The surface in question is the part of the target that the binder covers: one face built from helices and the loops beside them, where greasy side chains sit among charged ones. The target is a DUF6455 domain-containing protein from Roseivivax, and the sequence shown may be only one domain of it.

Target sequence: MVSRKIRDKHETLVSRMADTLGLDLEELGQRGLFPSAERDDAILSCLGCTQLGSCEAFLLDTVAADAAPPYCRNAERFATLSDKAR

The binder is a 70-residue minibinder with two long helices.

Starting design: PPEDEGLTEADKAFIDEFNEMMYDQMQSFSKIFEALGLEDEFKEFGREFVEQWEAMERALRDLFRKKNAQ

Structure prediction before any mutation:
């Protein structure tokens, strides 16, 4: 409800980062590997990121990567999801 | 959007400004916690901050709706 524009922005950043890492979060959610509670936690972590400008630049410049940038508050989450998706 | 029902354009503009101020404050807190080496501790603080932020926005929206119904 609150901050819907801001929440949607960060949900998009989470999804864009996942796509760059080869993770299809929608598909993982359908498999029960990315439940809504974890999606909400990922968005909350992204809201707290101090490197928004670096993140946006990375996403503009990078088509594919093996890992999230080290400043990404979801880096460990994405690594775990990559292991689950195998 | 349903959350905007009963609100004037001025009310919505005020709420947008409030949300930008709260987002900026959360970012400032996050930077402070990071500078202190307390990123992990910020996770719980940040969750609580967002909960209070959402409660304040609901309270503002309800107050405006009540005002507009009078």
């Amino acid at each position: 409800m609150v901050s819907r524009k801001i929440r949607d922005k960060h949900e998009t950043l989470v999804s864009r980062m996942a796509d760059t890492l080869g993770l299809d979060l929608e598909e993982l959610g359908q498999r029960g590997l990315f439940p809504s509670a974890e999606r909400d936690d990922a968005i909350l972590s992204c809201l707290g990121c101090t490197q928004l400008g670096s993140c946006e630049a990375f996403l503009l410049d990078t088509v594919a990567a093996d890992a999230a940038p080290p400043y990404c508050r979801n880096a460990e989450r994405f690594a775990t999801l990559s292991d689950k998706a195998r | 959007p349903p959350e905007d029902e009963g609100l004037t354009e001025a009310d919505k503009a005020f709420i947008d400004e409030f949300n930008e101020m709260m987002y900026d404050q959360m970012q400032s807190f996050s930077k402070i916690f990071e500078a202190l080496g307390l990123e992990d501790e910020f996770k719980e603080f940040g969750r609580e901050f967002v909960e209070q932020w959402e409660a304040m926005e609901r309270a503002l929206r309800d107050l405006f709706r009540k005002k507009n119904a009078q």

On the target, M1, V2 and S3 form a loop at one end of the site. Helix residues R4, K5, I6 and H10 follow, then D41, L44, S45, L47 and G48, with C49, T50 and R73 in loops nearby. In the starting design, binder W53 rests against V2 and I6, Y23 covers I6 and H10, and R47 pairs with D41. At the edge, E3 forms a salt bridge with R4.

Structures and outcomes here are all computed, not measured, and experiments could disagree. Each candidate is compared with the template, the best design so far; at first, that is the starting design.

## Candidate 1: E3Y/W53Q

With the E3Y/W53Q swaps, does the binder become more or less sticky toward the target?

Prediction: much less sticky. In the template, E3 in the binder's loop forms a salt bridge with target R4, and W53 on helix 2 covers V2 and I6. Y3 still touches R4 but has no charge to pair with it. Q53 keeps V2, adding a hydrogen bond to its backbone, but loses I6. A likely reason is that a polar side chain replaces a large aromatic one on a greasy patch, though the two swaps can't be separated. The template stays the starting design.

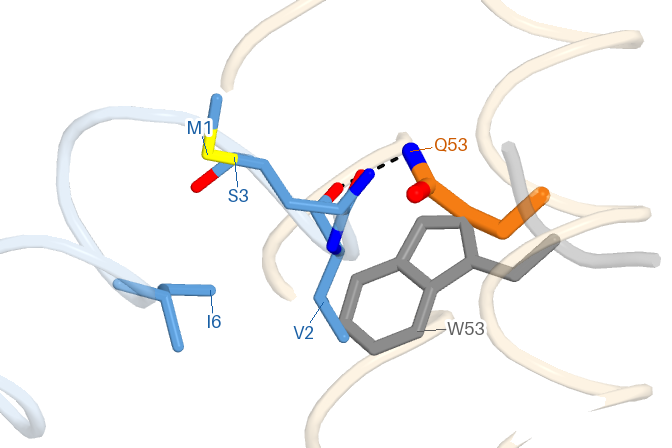
Close-up of W53Q with target residues M1, V2, S3 and I6; the old side chain is gray, the new one orange and the target's residues blue. Throughout, dashed lines are the polar contacts of just the one model drawn; the description keeps to bonds found in a majority of the models.

## Candidate 2: E57A

In the computational model, does E57A tighten or loosen the complex with the target?

Prediction: it loosens the complex, and by a large margin. E57 sits on helix 2, where it makes only light contact with target M1, V2 and S3. A57 is left with a faint touch on M1. The swap removes a negative charge and most of the side chain, but contacts this light don't explain so large a drop. The template is unchanged.

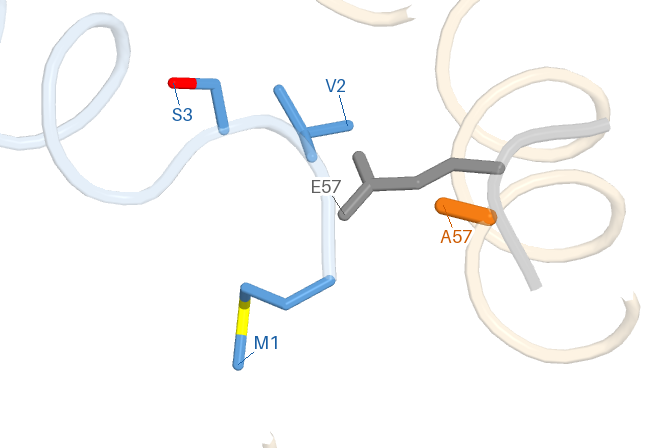
Close-up of E57A with target residues M1, V2 and S3.

## Candidate 3: G46E

Would the G46E variant bind the target better or worse than the template?

Prediction: better than the template. G46, on helix 2, has no side chain and no steady contact with the target. E46 lies against L44 and hydrogen-bonds to the backbone of G48. Nearby, binder K43 now touches L44 and S45 and hydrogen-bonds to S45. The likely gain is a side chain that can reach a polar partner where there was none. G46E is carried forward in the new template.

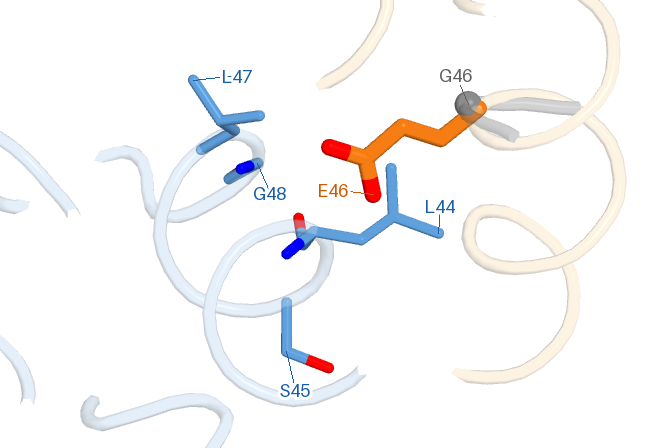
Close-up of G46E with target residues L44, S45, L47 and G48.

## Candidate 4: P1S/R47K

Should P1S/R47K be considered a gain-of-binding variant?

Prediction: no, binding is about neutral. P1, at the start of the binder, only grazes target R4, and S1 has no steady contact. On helix 2, R47 forms a salt bridge with D41 and lies against L44; K47 keeps L44 but not the salt bridge. Lysine is still positively charged, which may soften the loss near acidic D41. Neither swap is carried forward, so the template keeps P1 and R47.

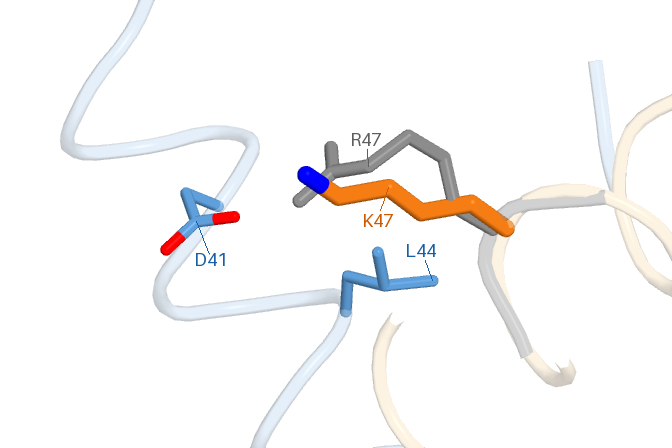
Close-up of R47K with target residues D41 and L44.

## Candidate 5: M26F/E54N

How does M26F/E54N change affinity for the target?

Prediction: it probably lowers it a great deal. F26, on helix 1, still covers L47 and reaches G48 as well. On helix 2, E54 touches M1 and V2 and hydrogen-bonds to the backbone of V2. N54 hydrogen-bonds to the backbone of both but no longer rests against V2. Meanwhile E46 turns to a salt bridge with R73, giving up L44 and G48. With contacts both gained and lost, the size of the drop isn't clearly explained, and neither swap can be blamed alone. The template stays as it was.

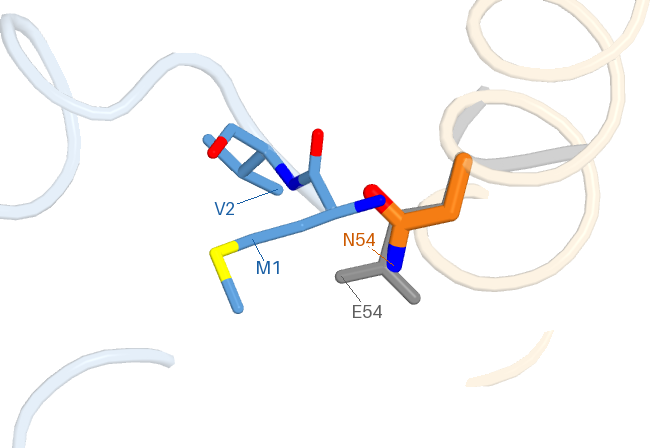
Close-up of E54N with target residues M1 and V2.

## Candidate 6: E46Y/E54L

Does E46Y/E54L favour binding or disfavour it?

Prediction: it strongly disfavours it. In the template, E46 touches L44 and hydrogen-bonds to the backbone of G48, while E54 does similar work at M1 and V2. The model can't place this variant reliably, so its new contacts can't be read. Both swaps remove a negative charge that was making a polar contact, which may contribute. The template keeps both glutamates.

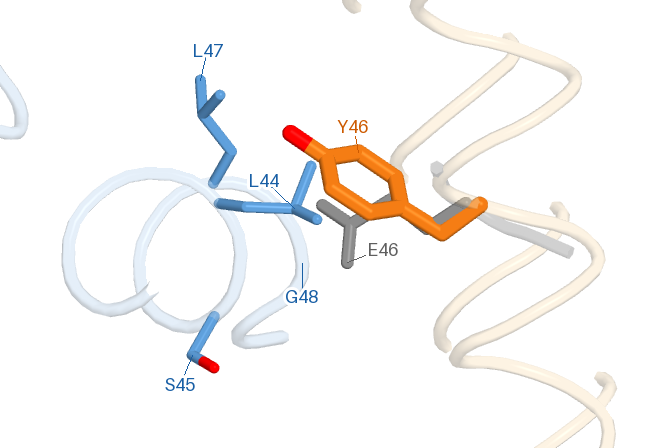
Close-up of E46Y, laid onto the earlier design's pose, with target residues L44, S45, L47 and G48.

## Candidate 7: Q27H/E54F

With the Q27H/E54F variant, does the binder become more or less sticky toward the target?

Prediction: much less sticky. Q27, on helix 1, hydrogen-bonds to the backbone of L47 and C49; H27 keeps only the L47 bond. E54 contacts M1 and V2, with a hydrogen bond to the backbone of V2, whereas F54 merely rests against M1. The likely cost is polar contact lost at both places, since phenylalanine's side chain can't hydrogen-bond as glutamate's does. The shares of the two swaps are unknown, and the template is unchanged.

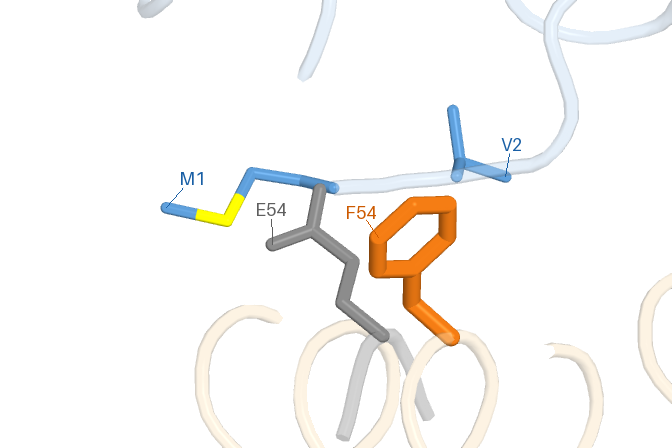
Close-up of E54F with target residues M1 and V2.

## Candidate 8: E46W/E54L

Does E46W/E54L tighten or loosen the modelled complex?

Prediction: it loosens the complex substantially. W46 is much larger than E46 yet only brushes L44 and R73, and the hydrogen bond to G48 is gone. L54 keeps M1 but loses V2. Around them, K43 lets go of L44 and S45, and S30 loses its hydrogen bond to R73. Tryptophan's bulk may not fit here, though E54L came along with it. The template stays.

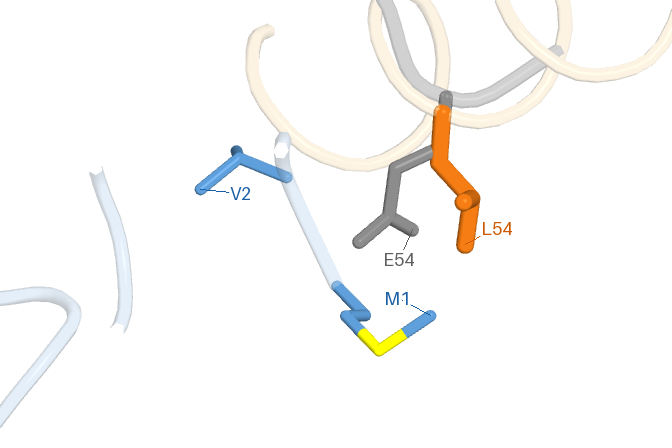
Close-up of E54L with target residues M1 and V2.

## Candidate 9: M26L/Q27I

Is the M26L/Q27I variant expected to bind the target better or worse than the template?

Prediction: better than the template. These neighbours lie on helix 1. L26 covers L47 just as M26 did. Q27 gives up its hydrogen bonds to the backbone of L47 and C49, and I27 rests against G48 instead. Greasy contact may repay the lost polar bonds here, but the pair was tried together, so the credit is shared. Both swaps join G46E in the new template.

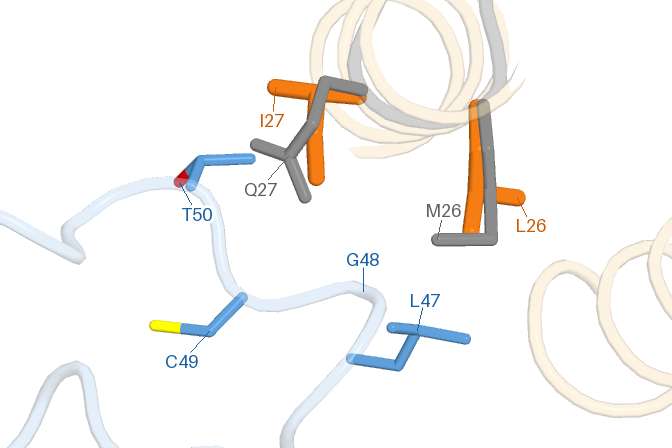
Close-up of Q27I and M26L with target residues L47, G48, C49 and T50.

## Candidate 10: K43N/E57I

Should K43N/E57I be considered a gain-of-binding variant?

Prediction: no, it loses binding. K43, on helix 2, pairs with D41, touches L44 and S45 and hydrogen-bonds to S45, although its charge sits near the like charge of R77. N43 only skims S45. E57 hydrogen-bonds to the backbone of S3, and I57 has no steady contact. A salt bridge between binder D16 and target K5 also disappears. The plainest reading is lost charge pairing and polar contact, with the blame undivided. The template is unchanged.

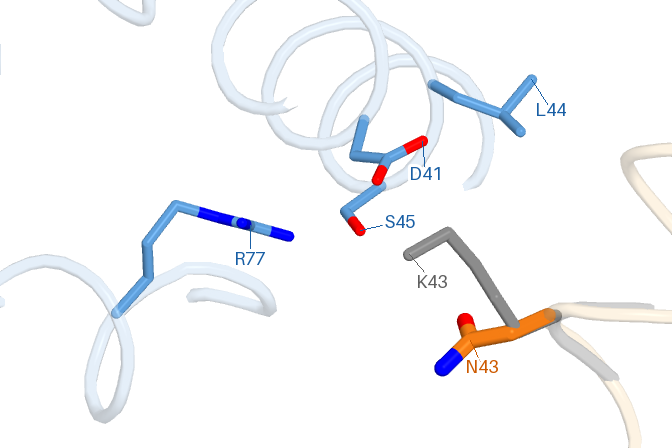
Close-up of K43N with target residues D41, L44, S45 and R77.

## Candidate 11: N19A/R47K

How does N19A/R47K change affinity for the target?

Prediction: it probably lowers it. N19, on helix 1, rests against S3, while the smaller A19 only skims S3 and I6. K47 loses the salt bridge to D41 and most of its contact with L44. K43 also loses D41, L44 and its hydrogen bond to S45. Fewer contacts around acidic D41 may be the cost. R47K looked neutral beside P1S in an earlier template, so its own effect remains uncertain. The template keeps N19 and R47.

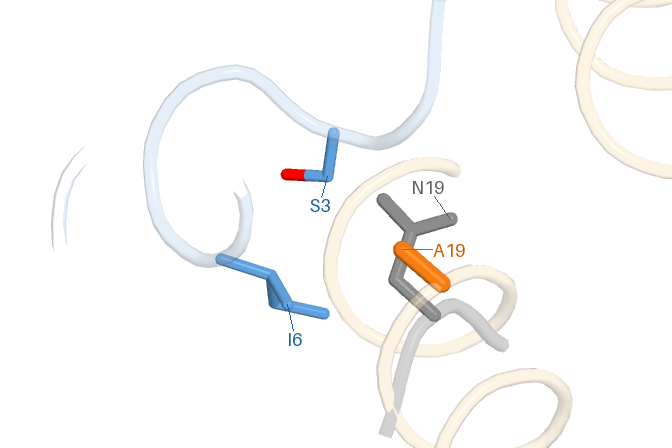
Close-up of N19A with target residues S3 and I6.

## Candidate 12: E46D/R47L

Does E46D/R47L favour binding or disfavour it?

Prediction: it strongly disfavours it. D46 keeps the negative charge and the contact with L44, but its shorter side chain no longer hydrogen-bonds to G48. L47 still covers L44 but can't pair with D41. K43 also drops D41, L44 and its bond to S45. Losing positive charge opposite D41 is a likely part of the cost, though the swaps came together. The template stays.

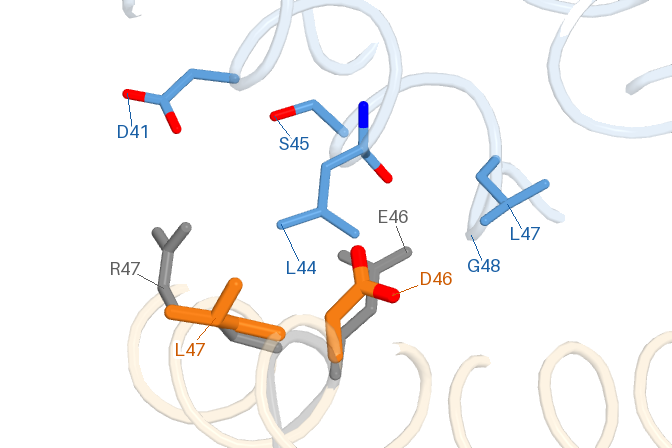
Close-up of E46D and R47L with target residues D41, L44, S45, L47 and G48.

## Candidate 13: N19Y/K43Y

With the N19Y/K43Y variant, is the binder more or less sticky toward the target?

Prediction: much less sticky. The template has N19 against S3, and K43 paired with D41 while also contacting L44 and S45. No reliable placement emerges for this variant, so what the tyrosines touch is unknown. K43Y does remove a positive charge facing D41, which may matter, but N19Y could be equally at fault. The template is unchanged.

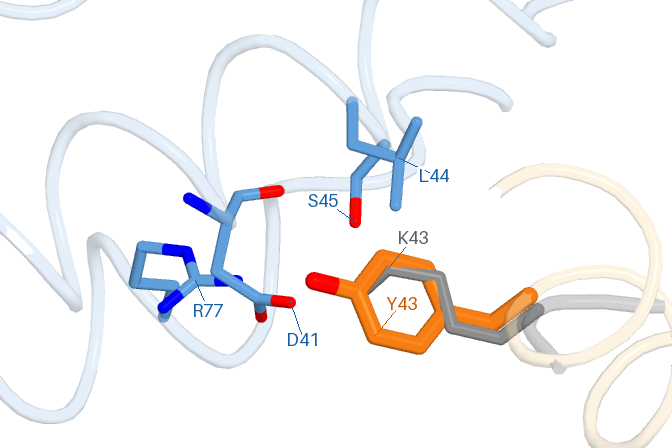
Close-up of K43Y, laid onto the earlier design's pose, with target residues D41, L44, S45 and R77.

## Candidate 14: E46S/L63E

In the computational model, does E46S/L63E tighten or loosen the complex?

Prediction: it tightens the complex. S46 only grazes L44, giving up the hydrogen bond that E46 made to the backbone of G48. Position 63, further along helix 2, has no steady target contact before or after. Binder F42 now rests against G48, a modest gain. The contacts don't really explain the improvement, and neither swap can claim it. Both enter the new template, alongside M26L and Q27I.

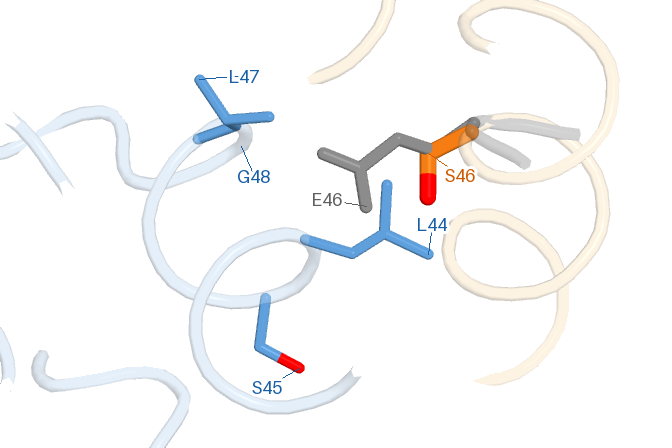
Close-up of E46S with target residues L44, S45, L47 and G48.

## Candidate 15: S46G/E54Y

Would the S46G/E54Y variant bind the target better or worse than the template?

Prediction: much worse than the template. G46 touches L44 as lightly as S46 did. E54 contacts M1 and V2 and hydrogen-bonds to the backbone of both; Y54 only rests against M1. K43 also loses D41, L44 and its bond to S45. The missing polar contacts at the target's first residues may matter, but S46G is not cleared. The template keeps S46 and E54.

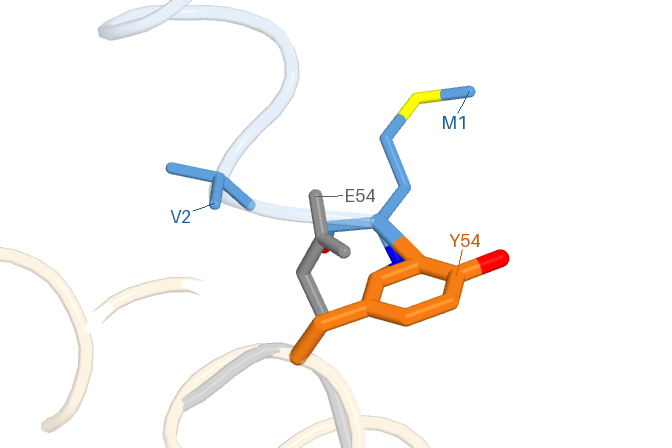
Close-up of E54Y with target residues M1 and V2.

## Candidate 16: E3L/V50R

Does E3L/V50R count as a gain-of-binding variant?

Prediction: no, it loses binding heavily. E3 pairs with R4, and V50, on helix 2, rests against V2 and L44. The variant has no trustworthy pose, so its contacts stay unknown. L3 can't form a salt bridge, and R50 puts a charge where a greasy side chain met greasy partners; either could hurt. The template is unchanged.

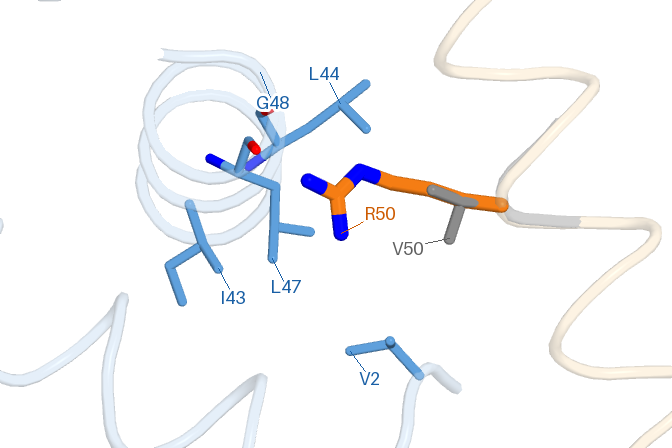
Close-up of V50R, laid onto the earlier design's pose, with target residues V2, I43, L44, L47 and G48.

## Candidate 17: R47A

How does R47A change affinity for the target?

Prediction: it probably lowers it greatly. R47 pairs with D41 and covers L44; A47 has no steady contact, and here the swap stands alone. The binder also shifts in the model: D16 loses K5 and I27 loses G48, while Y23 gains a hydrogen bond to H10. The likely reason is that alanine has neither the charge nor the length to replace arginine. The template stays.

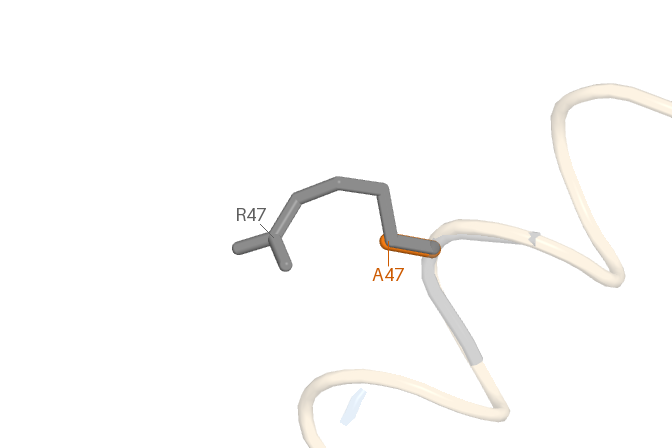
Close-up of R47A, with the old binder laid onto the new pose; no target residue is close enough to be drawn.

## What this target wants from a binder

The best design overall is the template set by E46S/L63E. It differs from the start by M26L, Q27I, G46S and L63E, and is predicted to bind far better.

Final design: PPEDEGLTEADKAFIDEFNEMMYDQLISFSKIFEALGLEDEFKEFSREFVEQWEAMERALRDEFRKKNAQ

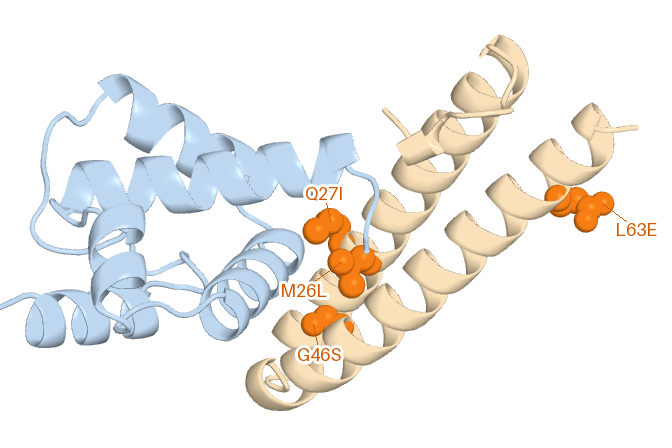
The whole final complex, target pale blue and binder pale orange, with the side chains that differ from the start as orange spheres.

Near D41, the predictions favor positive charge. R47 has the clearest case, since R47A fails alone; lysine there is neutral in one pairing and worse in another. K43 also appears worth keeping, though its swaps were always paired.

Around M1, V2 and S3, they favor glutamate at 54 and 57. E57A is costly alone, and every replacement at 54 (N, L, F or Y) loses, though always with a partner. N19 is best left in place on similar, shared evidence.

Against V2, I6, L44 and L47, greasy side chains suit the site: W53, V50 and L26, with I27 beside G48. Polar Q53 and charged R50 both appear in losing pairs. E3 suits R4, with the same caution.

Position 46 is subtler. Glutamate beats glycine on its own, and serine does better still alongside L63E, while tyrosine and tryptophan appear only in losing pairs. A small or flexible polar residue is the safer choice, and large aromatics are best avoided there.